Interviewer: The target is the high-potential iron-sulfur protein of Rubrivivax gelatinosus: APVDEKNPQAVALGYVSDAAKADKAKYKQFVAGSHCGNCALFQGKATDAVGGCPLFAGKQVANKGWCSAWAKKA

The starting antibody Fv, numbered sequentially along each chain, is: VH: QVQLVQSGAEVKKPGASVKVSCKAFGYTFTDYFIHWVRQAPGQGLEWVGWIYPRVDKTNYAQKFQGRVTMTRDTSISTAYMELSRLRSDDTAVYYCARAPLRYQRADIWGQGTMVTVSS VL: DIQMTQSPSSVSASVGDRVTIACRASESISDRLNWYQQRPGKAPQLLIYAASNLESGVPSRFSGSGSGTDFTLTINSLQPEDFATYYCQQYLGSSFTFGGGTKLEIK

This is the structural model for those sequences.
């Protein structure tokens, strides 16, 4: 099941299913080009439309999505 | 050189709280999960929960909901676990362990902190 | 919660023996299973991750296999330092669940 953007956990992390909608005023750490598909937490292939994330157990995040926990891959 | 160093043993009375610290060395603290796992004397391993220090996000085992709080101080690379309303069956060694972001394997463990709850 | 059942709960074996330890999940966890060794008085140490991958620094006599619900840890040519308790652990989703442990005793 996809992450509901209205879920309190999603709201707390600023999760959006489209990184273009990220609240850059609130999340000044936003890195241009960052999204779930290139995040170190993403559990899937970079080309998958959705994948798992340990911060949203049992749910899928959109590849194009973003949240404030985004981490660059090592 | 990568290691987790925990605070020392604690003796507590029932009803009290305990706060165990876990200081990280040799790696970027905010790049890994910290898990807490306990082991009662002669018993197996029991997961308590995790914290993701980058964003102060936590997840607790249902058994501990309402009694455990996990926090961290990123300026000193330290995670904390506080367990309240202690009972004698909370007597255990409490471990912290780090886990990589993508796969949840606990690759580095602290030395353990013995918490004894007795009247 | 996904429950993990280990068998046997204990096993006695001699140095040089081949030992297998089983772990069964209550539902499919794909390959999301780790194995840990805990020597007496010490913290656990990771041996195997993602069912079959040997952690760096772990002797090649340890191997893991399985997928889905049934997993095994195999120790070939048992050494004295392998006297320990072994735990499997699943990580489907964000939670950990450990098996009950298997105590390996040297005859």
């Amino acid at each position: 099941a996809p992450v509901d953007e209205k879920n309190p956990q999603a709201v707390a992390l600023g999760y959006v299913s489209d990184a273009a909608k990220a609240d850059k005023a609130k999340y000044k750490q936003f890195v241009a080009g960052s999204h779930c598909g290139n995040c170190a937490l993403f559990q899937g292939k970079a080309t998958d439309a959705v994948g798992g994330c340990p911060l949203f157990a049992g749910k899928q995040v959109a590849n194009k999505g973003w949240c404030s926990a985004w981490a660059k891959k090592a | 050189q990568v290691q987790l160093v925990q605070s020392g043993a604690e003796v507590k009375k029932p009803g009290a709280s305990v706060k165990v610290s876990c200081k990280a060395f040799g790696y970027t603290f905010t790049d890994y999960f910290i898990h807490w796992v306990r082991q009662a004397p002669g018993q197996g391993l029991e997961w308590v929960g995790w914290i993701y220090p980058r964003v102060d996000k936590t997840n607790y085992a249902q058994k501990f909901q309402g009694r455990v709080t996990m926090t961290r101080d990123t300026s000193i690379s330290t995670a904390y676990m506080e367990l309240s309303r202690l009972r004698s069956d909370d007597t255990a060694v409490y471990y912290c362990a780090r886990a990589p972001l993508r796969y949840q394997r606990a690759d580095i463990w602290g030395q353990g902190t013995m918490v004894t709850v007795s009247s | 919660d996904i429950q993990m059942t280990q068998s046997p709960s204990s096993v006695s074996a001699s140095v040089g023996d081949r030992v297998t330890i089983a772990c069964r999940a209550s539902e499919s966890i794909s390959d999301r299973l780790n194995w840990y060794q805990q020597r007496p008085g010490k913290a656990p140490q990771l041996l195997i991750y993602a069912a079959s991958n040997l952690e760096s620094g772990v002797p090649s006599r340890f191997s893991g296999s399985g997928s889905g619900t049934d997993f095994t840890l195999t120790i070939n040519s048992l050494q004295p330092e392998d006297f320990a308790t072994y735990y499997c652990q699943q990580y489907l989703g964000s939670s950990f669940t450990f098996g009950g442990g298997t105590k390996l005793e040297i005859k």

Designer: Every structure and outcome here is a computed prediction, with nothing measured in a lab.

Interviewer: The first variant combines heavy Y52->V and K57->T in CDR-H2. Y52 rests against target L41 and L55, and K57 against L55. Is the pair predicted to strengthen binding?

Designer: No, predicted binding gets far weaker, so the start remains the working design. The complex is too uncertain to read contacts from. Shorter side chains may leave the leucines uncovered, but neither replacement can be blamed alone.

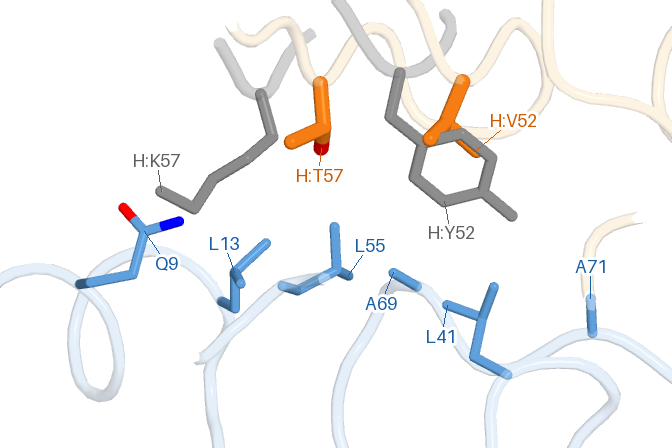
Heavy Y52->V and K57->T near target L13, L41 and L55, with old side chains gray, new ones orange and target residues blue. Here and below, any dashes link polar atoms that lie close in one sampled model; the text goes by what most predictions agree on, which may be fewer bonds.

Interviewer: Next come heavy D31->K in CDR-H1 and R102->E in CDR-H3. D31 has no stable contact, and R102 sits near target K73, also positive. Is this variant modelled as worse at binding?

Designer: No, far better, and both replacements enter the working design. K31 makes no lasting contact, while E102 lies against target A40 and K73. Heavy W50 now meets target P54, and heavy R54 hydrogen-bonds to the target backbone at S68 and A69. Relief of charge repulsion is plausible, though this pair alone cannot assign credit.

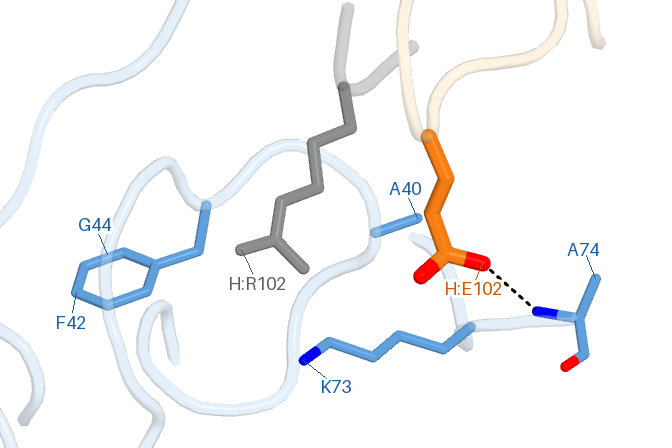
Heavy R102->E near target A40, F42 and K73.

Interviewer: Heavy K57 now hydrogen-bonds to target Q9 and touches L55. Tell me what K57->I does to predicted affinity.

Designer: It raises it, and I57 is kept. Isoleucine nestles against target Q9, L13 and L55, suggesting that this leucine patch rewards nonpolar contact more than the lysine's hydrogen bond.

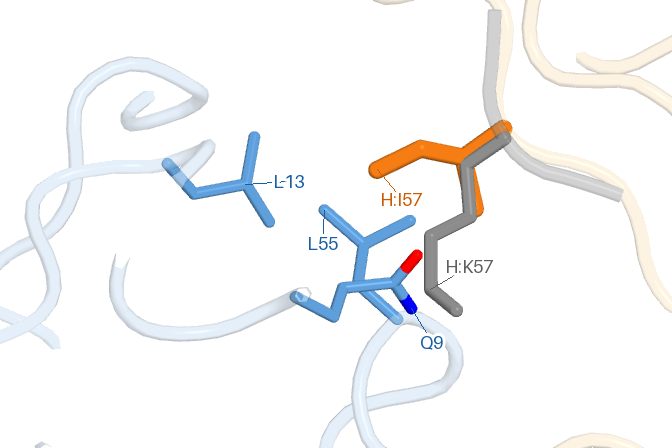
Heavy K57->I beside target Q9, L13 and L55.

Interviewer: Heavy R54, in CDR-H2, hydrogen-bonds to the backbone of target S68, A69 and W70 and leans on A69. Is R54->K expected to give a stronger binder?

Designer: No, a roughly equivalent one, so arginine stays. Lysine only grazes those residues, and some light-chain contacts slip. Perhaps a long, positive side chain suffices without the hydrogen bonds.

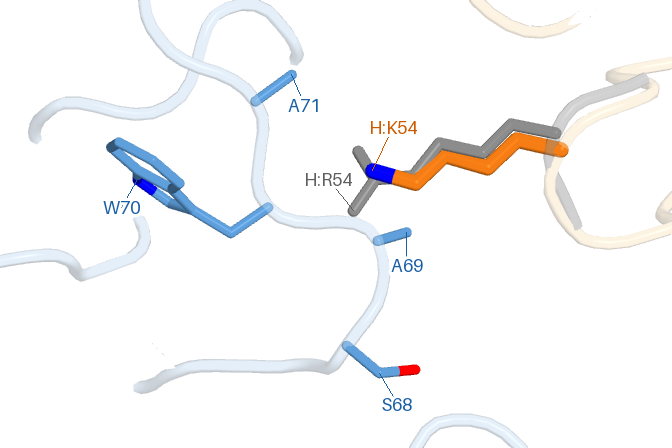
Heavy R54->K near target S68, A69 and W70.

Interviewer: Heavy F33, in CDR-H1, covers target L41 and P54. Does F33->M gain or lose computed affinity?

Designer: Neither appreciably, and F33 stays. Methionine keeps P54 but gives up L41, while heavy Y52 leaves target L55. A flexible hydrophobic side chain seems an adequate substitute for the ring.

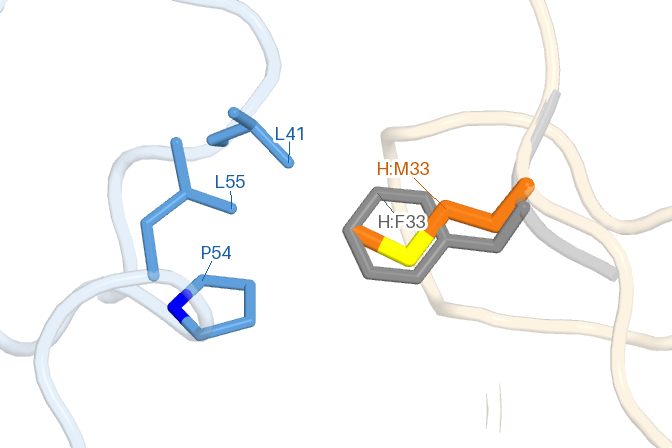
Heavy F33->M with target L41, P54 and L55.

Interviewer: Light Y91, in CDR-L3, just brushes target Q43. Does Y91->H strengthen modelled binding?

Designer: No, it stays about the same, and tyrosine remains. Histidine is equally peripheral, which may explain the indifference, although light S94 loses its hydrogen bond to the backbone of target A57.

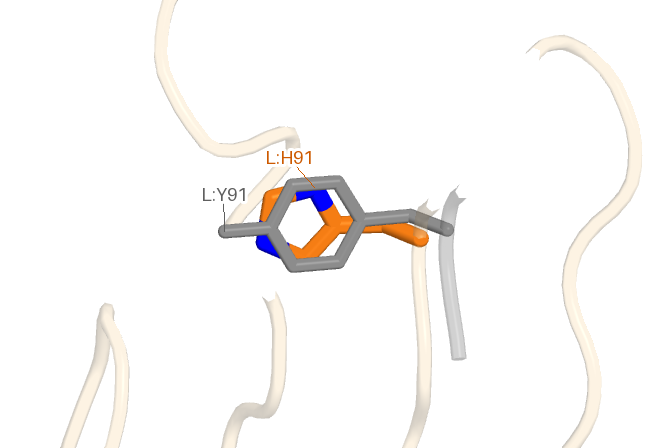
Light Y91->H, with no target residue close enough to draw.

Interviewer: Now heavy L101->V in CDR-H3 comes with light G93->I in CDR-L3. L101 contacts target A40 and L41, and the G93 backbone hydrogen-bonds to target Q43. Is predicted binding worse?

Designer: Yes, worse, so neither is kept. Those contacts survive, but heavy Y52 loses target L55, and light S94 loses hydrogen bonds to the target backbone at P54 and A57. Either beta-branched newcomer might shift its loop.

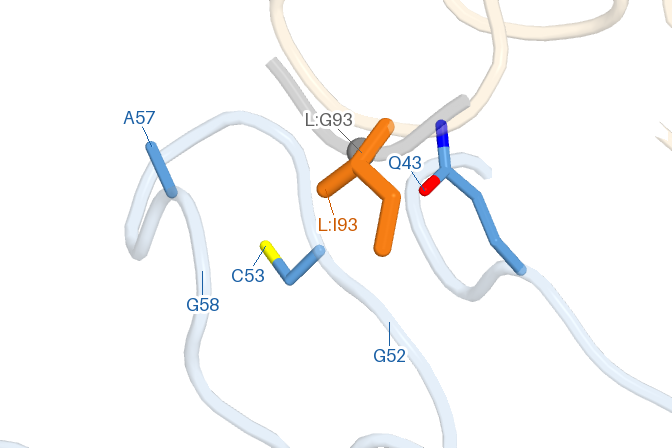
Light G93->I near target Q43, A57 and G58.

Interviewer: Heavy D56, in CDR-H2, has no persistent contact, and light L92, in CDR-L3, skims target Q43. What do D56->G and L92->Y together do to expected affinity?

Designer: They lower it slightly and are dropped. Neither new residue settles on the target, and heavy Y52, V55 and I57 lose target L55, L13 and Q9, respectively. Glycine might loosen CDR-H2, but the tyrosine could also contribute.

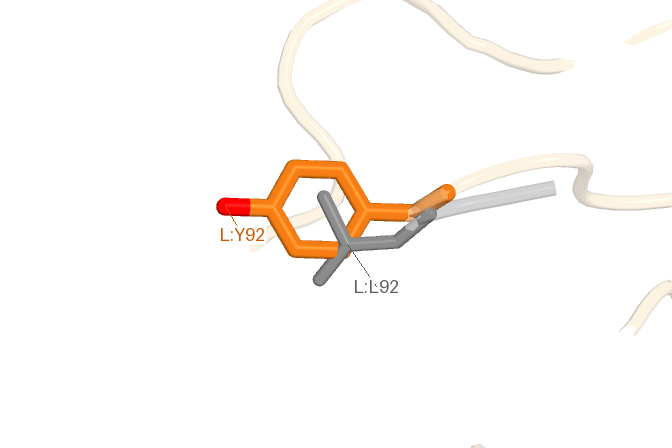
Light L92->Y, with no target residue within drawing range.

Interviewer: Take heavy R54->I with light G93->H. The old residues hydrogen-bond to the target's S68 to W70 backbone and to Q43, respectively. Is this a stronger binder in the prediction?

Designer: No, weaker, and the working design stands. I54 makes no stable contact, and H93 only grazes target G58. Heavy Q104 gains target P54, but light R32 stops packing against Q43 and light S94 loses its hydrogen bonds. Lost polar contacts on either chain could be responsible.

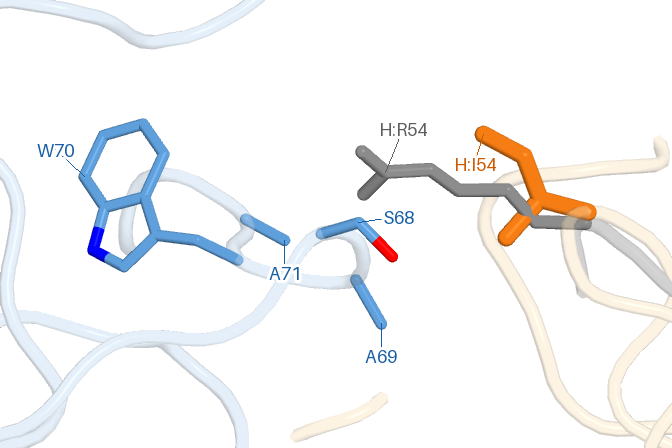
Heavy R54->I near target S68, A69 and W70.

Interviewer: Suppose heavy R54->I, at that same backbone contact, instead accompanies heavy E102->Y, where glutamate meets target A40 and K73. Is predicted affinity gained or lost?

Designer: A great deal is lost, and both are discarded. I54 again disengages, Y102 keeps only K73, and heavy Y52 leaves target L55. Removing a negative charge near K73 may matter, though the effects are not separated.

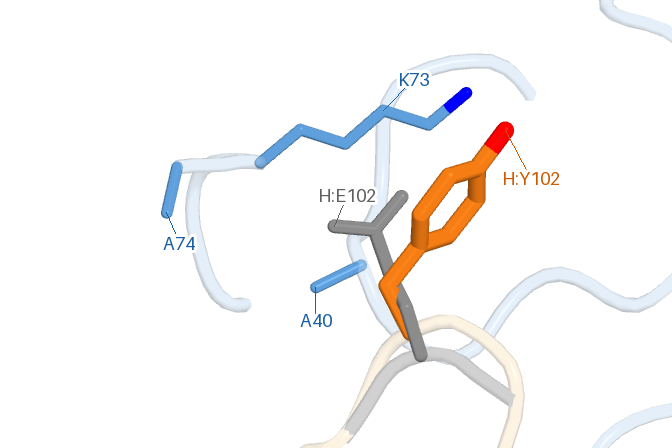
Heavy E102->Y beside target A40, K73 and A74.

Interviewer: Light R32, in CDR-L1, lies along target Q43 and hydrogen-bonds to its backbone. Should R32->Y be expected to strengthen binding?

Designer: No, it comes out about the same, so R32 stays. Tyrosine still covers Q43 and bonds to the backbone of target G44 instead, apparently an even trade, although light S94 loses its bond to A57.

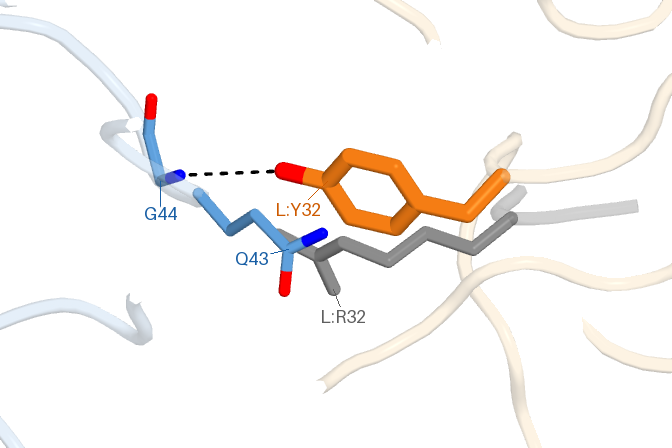
Light R32->Y beside target Q43 and G44.

Interviewer: Heavy W50, in CDR-H2, sits against target P54 and L55. Is the W50->Y variant computed to bind worse?

Designer: No, slightly better, and it becomes the working design. Tyrosine keeps the P54 contact and hydrogen-bonds to its backbone, which may supply the edge. Heavy V55 gains target L55 and heavy N59 gains A57, while light G93 loses its bond to Q43 and light S94 lets go of P54.

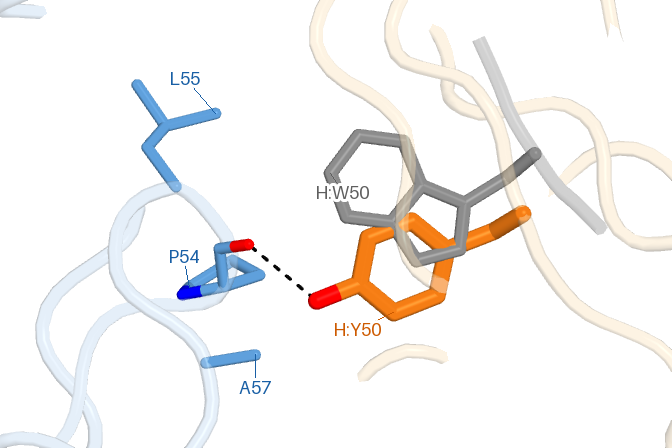
Heavy W50->Y with target P54, L55 and A57.

Interviewer: Heavy Y50 now holds target P54, and heavy E102 touches A40. Tell me what reverting both, Y50->W and E102->R, does to modelled affinity.

Designer: It lowers it sharply, so Y50 and E102 stay. W50 recovers target L55, R102 merely brushes A40 and F42, and heavy R54 loses its bond to S68. Tryptophan alone is only slightly behind tyrosine, so arginine appears to cause most of the drop, probably through repulsion from target K73.

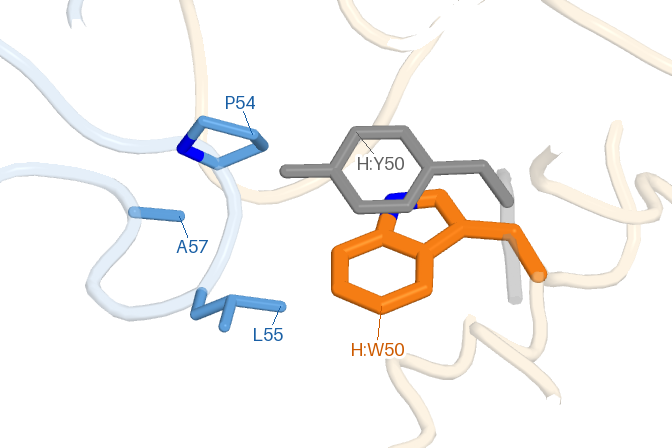
Heavy Y50->W with target P54, L55 and A57.

Interviewer: Heavy R54 currently bonds to the backbone of target S68 and A69. Is R54->P predicted to make a stronger binder?

Designer: No, a weaker one, and it is set aside. Proline makes no lasting contact, heavy V55 loses target L55, and light S94 loses A57. Since lysine is tolerated, lost reach, lost charge or a constrained loop seems likelier than missing hydrogen bonds alone.

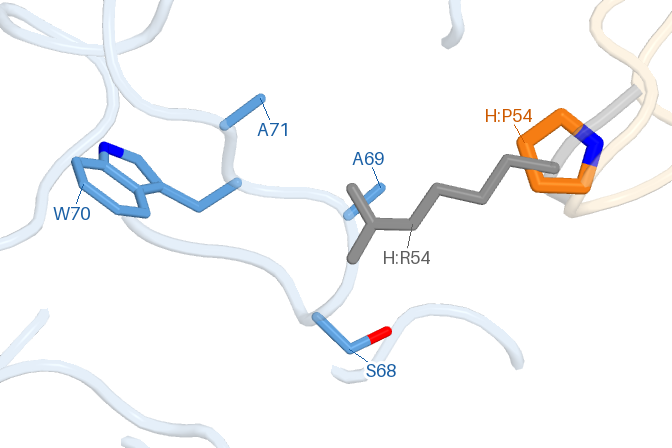
Heavy R54->P near target S68, A69 and W70.

Interviewer: Light S94, in CDR-L3, rests on target A57. Does S94->M gain or lose expected affinity?

Designer: It loses affinity in the prediction, so serine stays. Methionine reaches both P54 and A57, but heavy N59 loses A57. The larger side chain may crowd that spot.

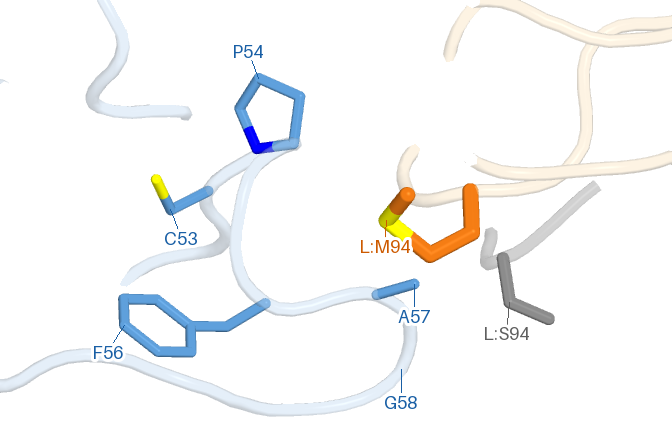
Light S94->M near target P54, F56 and A57.

Interviewer: Heavy N59, in CDR-H2, also touches target A57. Does N59->I strengthen computed binding?

Designer: No, it is about unchanged, and N59 remains. Isoleucine keeps A57, while heavy I57 loses target Q9 and light S94 loses A57. This contact apparently doesn't require a polar side chain.

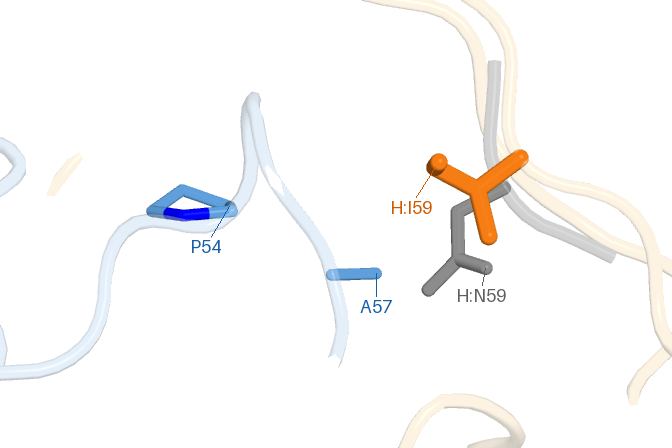
Heavy N59->I beside target P54 and A57.

Interviewer: Consider heavy V55->R in CDR-H2 with heavy E102->W. V55 lies against target L13 and L55, and E102 against A40. Is this variant predicted to bind worse?

Designer: Yes, far worse, and neither is adopted. R55 leaves the leucines to hydrogen-bond with target S68, while heavy R54 loses S68 and A69. W102 contacts A40 and K73 and bonds to the A40 backbone, and the light chain gains bonds to Q43 and G44. Uncovering the leucines, losing the negative charge, or both may outweigh those gains.

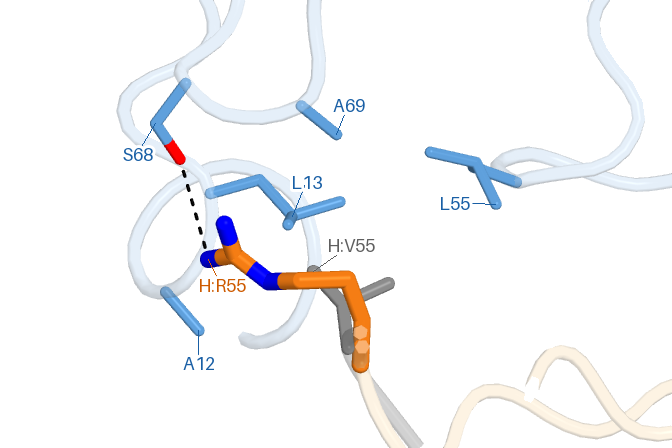
Heavy V55->R near target L13, L55 and S68.

Interviewer: Which design is best overall?

Designer: The one carrying heavy D31->K, W50->Y, K57->I and R102->E, with the light chain unchanged. Its interface is confidently modelled, and it is predicted to bind far better than the start: VH: QVQLVQSGAEVKKPGASVKVSCKAFGYTFTKYFIHWVRQAPGQGLEWVGYIYPRVDITNYAQKFQGRVTMTRDTSISTAYMELSRLRSDDTAVYYCARAPLEYQRADIWGQGTMVTVSS VL: DIQMTQSPSSVSASVGDRVTIACRASESISDRLNWYQQRPGKAPQLLIYAASNLESGVPSRFSGSGSGTDFTLTINSLQPEDFATYYCQQYLGSSFTFGGGTKLEIK

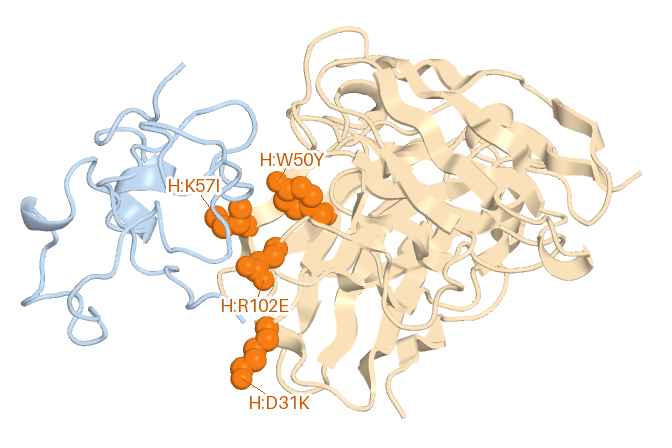
The whole final complex, with the target pale blue, the binder pale orange and side chains that differ from the start as orange spheres.

Interviewer: What does this target want from a binder?

Designer: The predictions favor glutamate at heavy 102, near target A40 and K73, and nonpolar cover for target L13, L41, P54 and L55. Heavy F33, Y52, V55, I57 and L101 supply that cover, with the clearest evidence for isoleucine at 57. They also favor a long, positive side chain at heavy 54, a small one at light 94 and, slightly, a hydrogen-bonding tyrosine at heavy 50. Heavy M33 and I59 and light Y32 and H91 are each tolerated.

They disfavor arginine at heavy 102, proline at heavy 54 and methionine at light 94. Aromatics at heavy 102, arginine at heavy 55, a smaller heavy 52 and bulk at light 93 also look unfavorable, though that evidence comes only from paired replacements.